Minibinder designs against a Bacillota MarR family protein

Target, a MarR family protein from Bacillota: MATKDQREDLDRLYRELNARADKLYKFVLLYSDYIHAQRDYGTGQKIGMIDVHTLTYIEENPGTTITELAKDWNKTKGAISQTVKRLVESGLVTRKMKENNSKTVLLYATEEGTRLSIAHKMYDLADIAQTTEELMMKCTPEEIDTFYKVIDVYIGLLKQDEK

Starting binder: MLSEEEIDEELLKIAEKLLKYFFGDIDDFEEFDEEEFKGYDFSKNPNAKYAYIIARFIVRYYSMRGDLNEFYEEALRVLKFFERYFQ

Modelled complex:
């Protein structure tokens, strides 16, 4: 049987480890809410994360198809088709038929779609930079670098468990 | 002179270059050429503000480390050019 002192030490260590797990859980929920919020990327219009990331993919991969998008993003063709429909209706993406093949539709960013895609990428990069500056008010650059090294390892552990 | 679209693409290239070097994805860089941007008013260009924020981050990062290397100097050149339009 553990002594009274040994039980008190174990209870304290248990609470400390659980507090770390609780912090991680809360961070993930808050960060997920943060990155999923609709945003104005400086263009004067708000756009959702799924729509703007799909636009950026199309801008970076001109001539992609709904089939390729669905495959690469592990989503149904129906879900992708609805996203593409919104992007087309907003004037951000255009459809073109492949040569004499009316069954294959190729997707391209419009001039406005390209402008928004660039603004989205720039906003995201600046947001991370500014967040890191705020962290540096209380953390050293070395502590922040270490944090990202640990996250990278943790991502690897989580990918091993996906199967 | 560059069109508005060409300006935005060049701003993205600057931001990507700075961050790619910061993360070690590249080990060399072309110096910032402010001649391409002279005469343009960036005060209302959101991408210019984003490039400014990125340059400011890199300058502050290396300043806090005490590592004022050639890359720090490059980020500082970018920062000083754009800072007149922003705070």
């Amino acid at each position: 049987m553990a002594t009274k002192d040994q039980r008190e030490d174990l209870d304290r260590l248990y609470r400390e480890l659980n507090a770390r797990a609780d912090k991680l859980y809360k961070f993930v929920l808050l960060y997920s809410d943060y990155i999923h919020a609709q945003r104005d990327y400086g263009t004067g219009q708000k756009i959702g994360m799924i729509d703007v990331h799909t636009l950026t993919y199309i801008e970076e991969n001109p001539g992609t198809t709904i089939t390729e998008l669905a495959k690469d993003w592990n989503k149904t063709k129906g879900a992708i088709s609805q996203t593409v429909k919104r992007l087309v209706e907003s004037g951000l993406v255009t459809r073109k038929m492949k040569e004499n093949n009316s069954k294959t539709v190729l997707l391209y960013a419009t001039e406005e779609g390209t402008r928004l895609s660039i603004a989205h990428k720039m906003y995201d990069l600046a947001d991370i930079a500014q967040t890191t500056e705020e962290l540096m008010m209380k953390c050293t650059p070395e502590e922040i670098d270490t944090f990202y090294k640990v996250i990278d390892v943790y991502i690897g552990l989580l990918k091993q468990d996906e199967k | 002179m560059l069109s508005e679209e060409e300006i935005d693409e060049e701003l993205l290239k600057i931001a990507e270059k700075l961050l790619k070097y910061f993360f070690g994805d590249i080990d060399d860089f072309e110096e910032f050429d402010e001649e391409e941007f002279k005469g343009y008013d960036f005060s209302k260009n959101p991408n210019a503000k984003y490039a400014y924020i990125i340059a400011r981050f890199i300058v502050r990062y290396y300043s806090m480390r005490g590592d004022l290397n050639e890359f720090y100097e490059e980020a500082l050149r970018v920062l000083k050019f754009f800072e007149r339009y922003f705070q």

All structures and effects described here were predicted by computation and evaluated at the modelled interface, not measured.

Mutant 1. I53->Y + R60->G was predicted to be strongly deleterious relative to the starting binder. On the binder's second helix, I53 had rested against target A126 and Q130, and R60 had formed a salt bridge with target E133. The mutant could not be placed reliably. Glycine cannot make that bridge and tends to destabilize helices, while tyrosine may have been too bulky, so either edit could have been responsible.

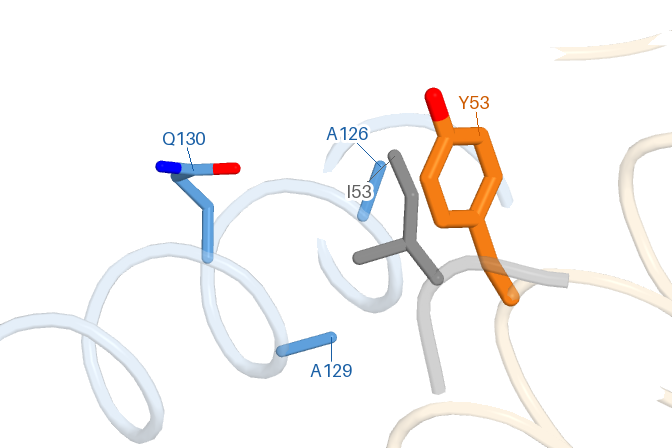
I53->Y beside target A126, A129 and Q130, with the old side chain gray, the new one orange and target residues blue. In every panel, a dashed line is a polar contact in that particular model; the description keeps to bonds found in a majority of the models.

Mutant 2. L12->V + F57->K was expected to be a much weaker binder than the start. L12, on the binder's first helix, had touched target I118, K121 and M122, while F57, on the second, had covered target A129, T132, E133 and M136. No trustworthy complex emerged. Valine shortens one hydrophobic anchor and lysine puts a charge in place of the other, and both may have contributed.

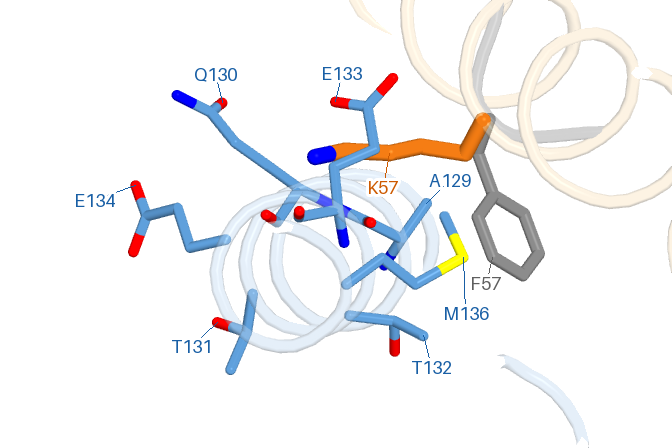
F57->K overlaid on the earlier design's pose, with target residues including A129, T132, E133 and M136.

Mutant 3. D8->E was expected to reduce affinity. D8, on the first helix, had only grazed target R115 and I118, and the longer glutamate found no lasting partner. Binder L12 lost target I118, binder A15 lost target M122, and binder E5 moved away from the like-charged target E111. This suggested a shift of the first helix, although the contacts at position 8 did not explain why.

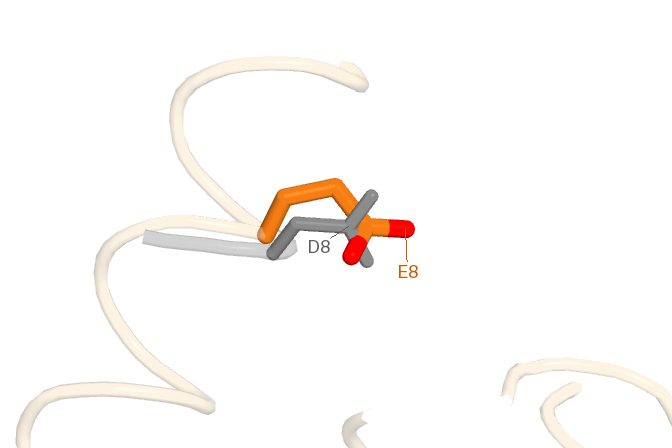
D8->E with the old binder overlaid on the new pose and no target residue near enough to draw.

Mutant 4. For D8->R + R65->Q, the predicted effect was strongly deleterious, and the binding pose was uncertain. Arginine reversed the binder's charge near target R115, possibly causing repulsion. R65, on the second helix, had touched target P141 and paired with target E142, a salt bridge that neutral glutamine cannot form. The two effects could not be separated.

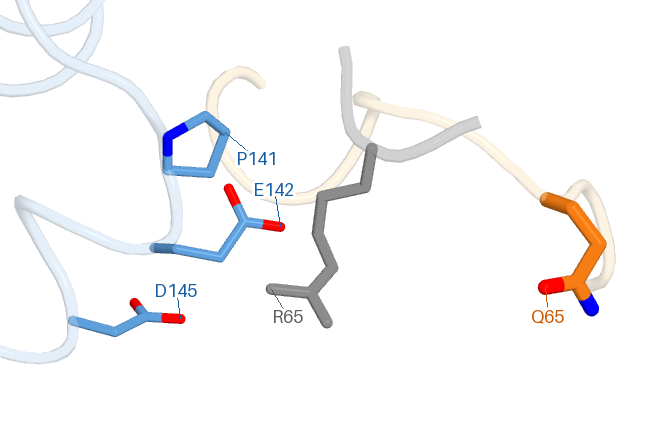
R65->Q overlaid on the earlier design's pose, near target P141, E142 and D145.

Mutant 5. D8->N + Y50->L was expected to bind more weakly than the start. N8 made no persistent contact. Y50, on the second helix, had hydrogen-bonded to the backbone of target Y41 and lain against target M122, Y123 and A126. Leucine kept M122 and A126 and reached target L125, but gave up Y123 and the hydrogen bond. The first helix showed the same losses as in mutant 3.

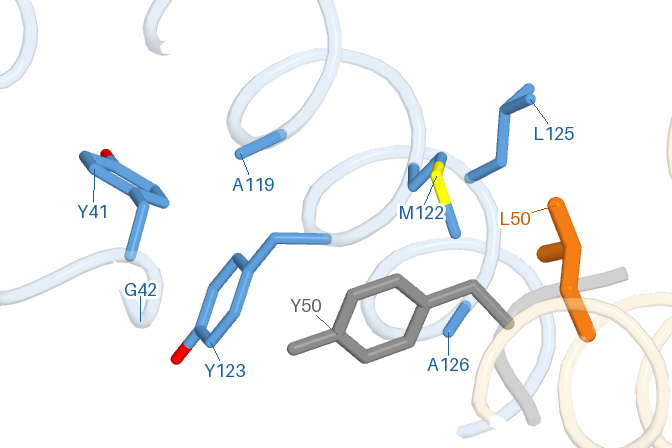
Y50->L among target Y41, G42, A119, M122, Y123, L125 and A126.

Mutant 6. Y50->L alone was predicted to be deleterious. The leucine contacts and first-helix losses matched those of mutant 5, so the edit at position 8 was not needed to produce them. Tyrosine probably suited this site because its ring could lie along the target helix while its hydroxyl reached the neighboring loop. Leucine offered only a smaller hydrophobic surface.

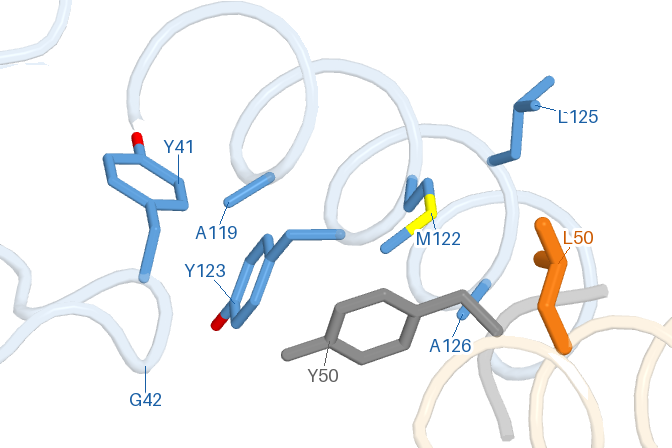
The single edit Y50->L, with target residues including Y41, M122, Y123, L125 and A126.

Mutant 7. I54->T + F57->L was expected to reduce affinity sharply and gave no dependable pose. I54, on the second helix, had sat against target L125 and A126. Threonine is smaller and more polar, and leucine lacks the broad ring with which F57 spanned target A129 to M136. Together they plausibly thinned the hydrophobic center of the interface.

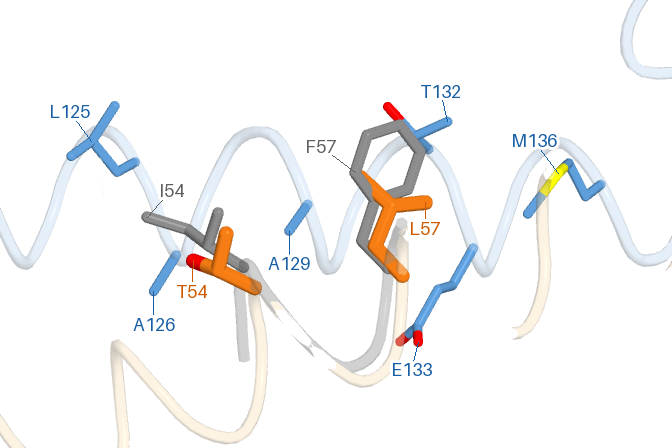
F57->L and I54->T facing target L125, A126, A129, T132, E133 and M136.

Mutant 8. A weaker binder was expected from N47->F. N47, early in the second helix, had touched target M122, whereas phenylalanine met target A119 instead. Binder A15, I54 and Y61 also lost their respective contacts with target M122, L125 and P141. The large ring may have nudged the whole binder out of register.

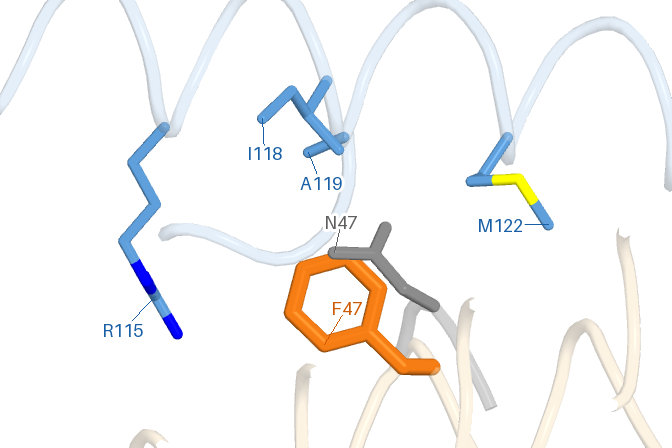
N47->F near target R115, I118, A119 and M122.

Mutant 9. A15->K was predicted to be highly deleterious. A15, on the first helix, had fitted against target M122, and with lysine the complex could not be modelled with confidence. A long, charged side chain probably had little room on this hydrophobic patch, and nearby target K121 may have repelled it.

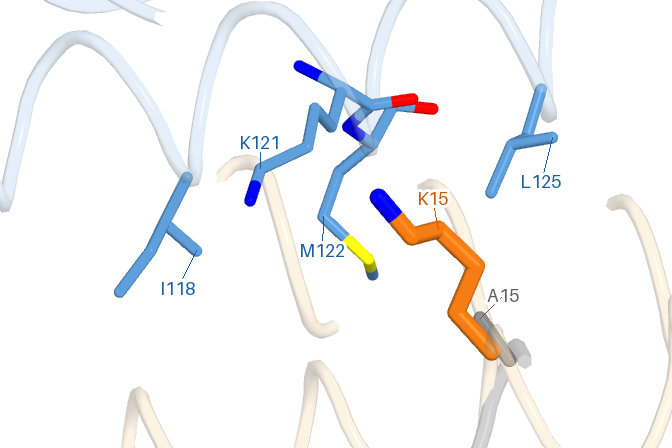
A15->K overlaid on the earlier design's pose, with target I118, K121, M122 and L125.

Mutant 10. L11->Y + L19->I was expected to be a far weaker binder, with no reliable placement, so the starting design remained the running best. On the first helix, L11 had brushed target M122 and L19 had leaned on target L125. Tyrosine adds bulk, and isoleucine branches closer to the backbone than leucine does. Either change in shape could have disturbed the fit.

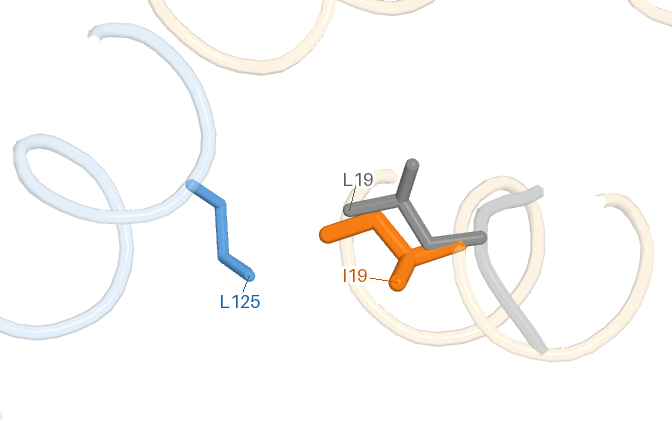
L19->I overlaid on the earlier design's pose, opposite target L125.

Mutant 11. L18->Y + R65->K was predicted to be beneficial and became the running best, with both edits carried forward. Position 18, on the first helix, had no sustained target contact before or after. K65 still touched target P141 but lacked the arginine's salt bridge to target E142, so that bridge appeared dispensable. The contacts did not explain the gain, and neither edit could be credited alone.

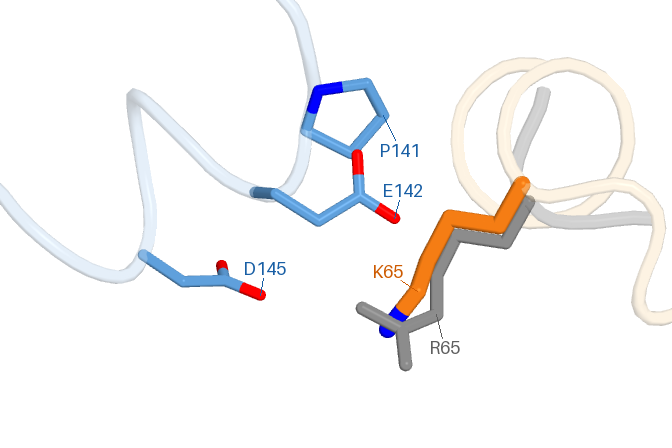
R65->K beside target P141, E142 and D145.

Mutant 12. L12->I + K65->R was expected to reduce affinity relative to the new running best. I12 held target I118 and M122 but lost K121. The restored arginine kept target P141 and formed a salt bridge, this time with target D145. Binder I54 lost target A126, and binder E5 drew away from target E111. The added bridge may have been outweighed by looser packing.

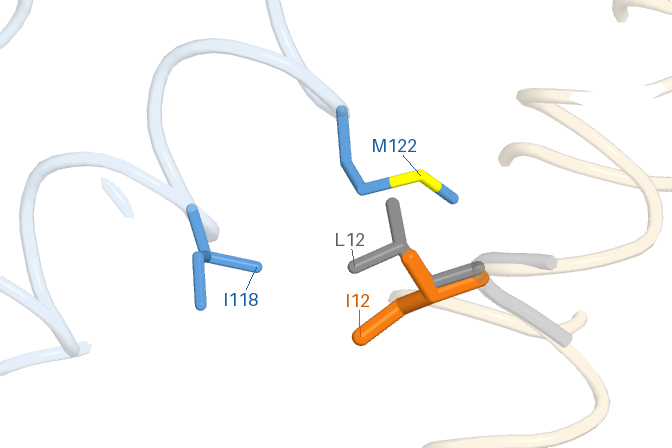
L12->I with the old binder overlaid on the new pose, near target I118 and M122.

Mutant 13. The prediction for R56->K + F57->T was deleterious. On the second helix, K56 failed to keep the arginine's salt bridge with target E133. T57 touched target A129 and T132 and hydrogen-bonded to E133 and the A129 backbone, but did not reach M136. Binder F23 gained target I128, and binder R60 gained target M136. These additions apparently did not make up for losing the ring and the salt bridge together.

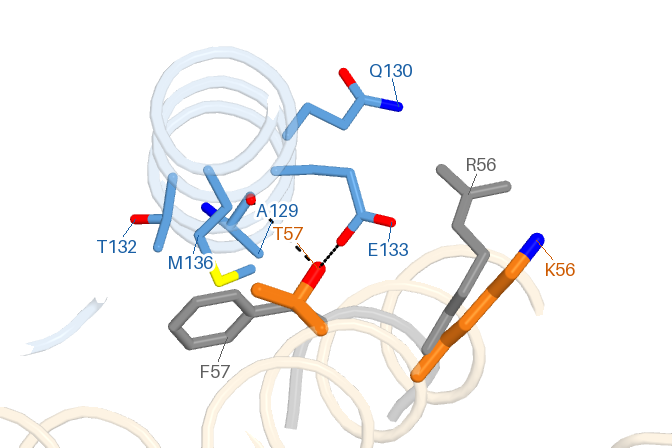
F57->T and R56->K with target A129, Q130, T132, E133 and M136.

Mutant 14. L12->K + Y50->R was expected to weaken binding greatly. K12 retained only target M122, losing I118 and K121. R50 kept target M122 and A126 and hydrogen-bonded to the M122 backbone, but lost Y123. Binder A15 and N47 both came off target M122, while binder K65 gained target E142 and binder E5 left target E111. Positive charges around the methionine probably suited it poorly, though neither edit was tested alone.

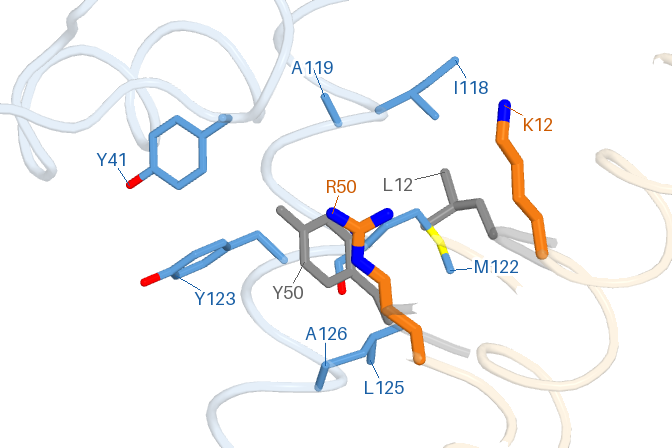
Y50->R and L12->K among target residues including Y41, I118, M122, Y123 and A126.

Mutant 15. I53->R + K65->M was predicted to be markedly deleterious. Where I53 had fitted against target A126 and Q130, arginine only skimmed A129 and Q130. M65 preserved the contact with target P141. The visible loss was thus at position 53, and together with mutant 1 it suggested a preference for a compact hydrophobic residue, although both mutants carried a second edit.

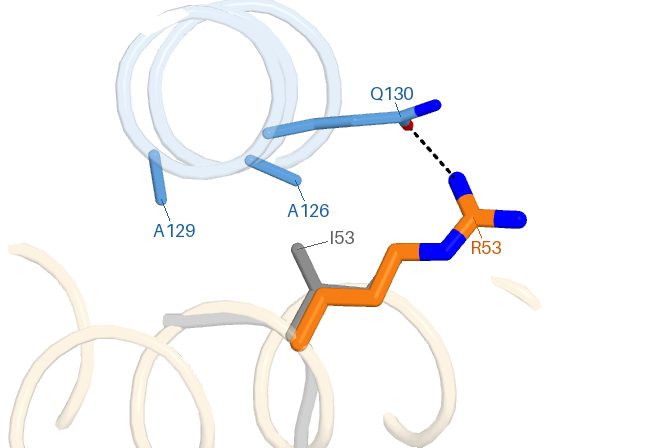
I53->R near target A126, A129 and Q130.

Mutant 16. I26->D + S63->E was expected to enhance affinity and replaced mutant 11 as the running best. Neither position 26, in a binder loop, nor position 63, on the second helix, engaged the target consistently before or after. The added negative charges may have acted through the binder's own fold or its overall electrostatics, but no direct contact accounted for the gain. Both edits were kept.

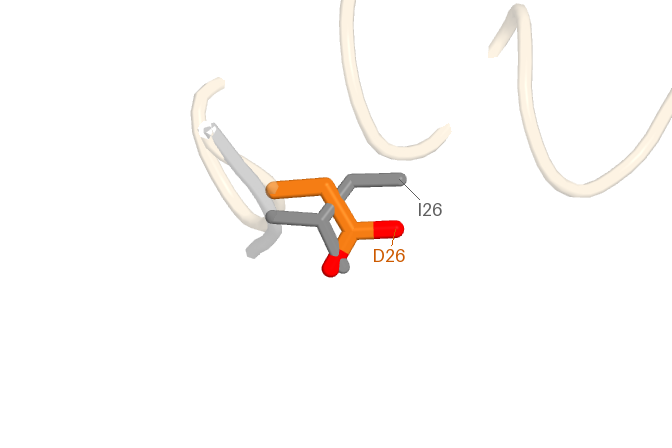
I26->D, with no target residue close enough to be shown.

Mutant 17. L12->I alone was expected to be a much weaker binder than the running best. Isoleucine kept target M122 but lost I118 and K121. Binder D8 also lost target I118, binder P46 lost target G42, and the hydrogen bond from binder Y50 to the target Y41 backbone disappeared. Since the two residues are isomers, shape was the likely cause, in keeping with the poor predictions for every mutant that replaced L12.

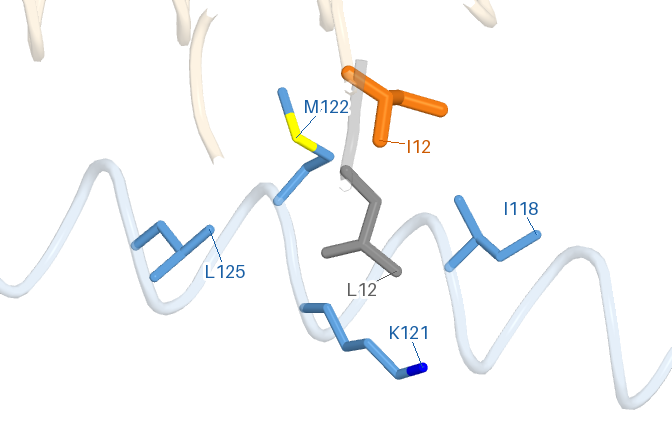
L12->I facing target I118, K121, M122 and L125.

Mutant 18. E9->R was predicted to be beneficial and became the running best. E9, on the first helix, had made only glancing contact with target I118. Arginine lay against I118 and formed a salt bridge with target E59, while binder E5 gained target T114. Its long aliphatic stem and charged tip seemed to suit this mixed surface well enough to offset the nearby positive charge of target K121.

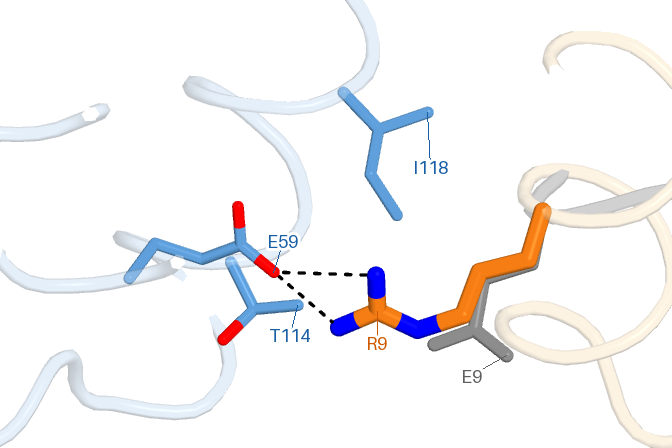
E9->R with target E59, T114 and I118.

Mutant 18 was the best design overall, combining E9->R + L18->Y + I26->D + S63->E + R65->K. Its interface was modelled with confidence, and it was expected to be a much stronger binder than the start.

Final binder: MLSEEEIDRELLKIAEKYLKYFFGDDDDFEEFDEEEFKGYDFSKNPNAKYAYIIARFIVRYYEMKGDLNEFYEEALRVLKFFERYFQ

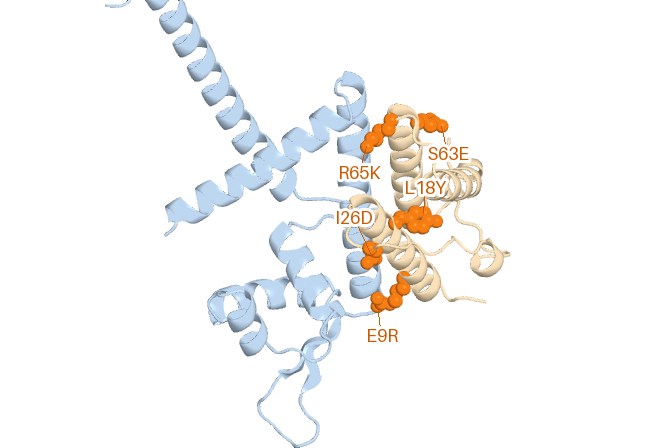
The final complex, with the target pale blue, the binder pale orange and side chains that differ from the start as orange spheres.

The predictions favored a binder that fitted closely along the target helix from I118 to M136. Around target M122, single edits supported leucine at binder position 12, a small alanine at 15, asparagine over a bulky ring at 47, and tyrosine at 50, which could also reach the target Y41 backbone. Paired edits suggested, less firmly, keeping hydrophobic L19, I53 and I54 against target L125 and A126, aromatic F57 over target A129 to E133, and R56 and R60 paired with target E133. Binder P46 against target G42, and Y61 and M64 against target M136 and P141, completed the interface but were never varied.

At the edges, the predictions favored arginine at binder position 9 to reach target E59 and aspartate over glutamate at 8, while position 65 needed no salt bridge. They disfavored charges in the hydrophobic center, extra bulk near target M122, smaller replacements for the aromatic anchors, and even the conservative swap of L12 for isoleucine.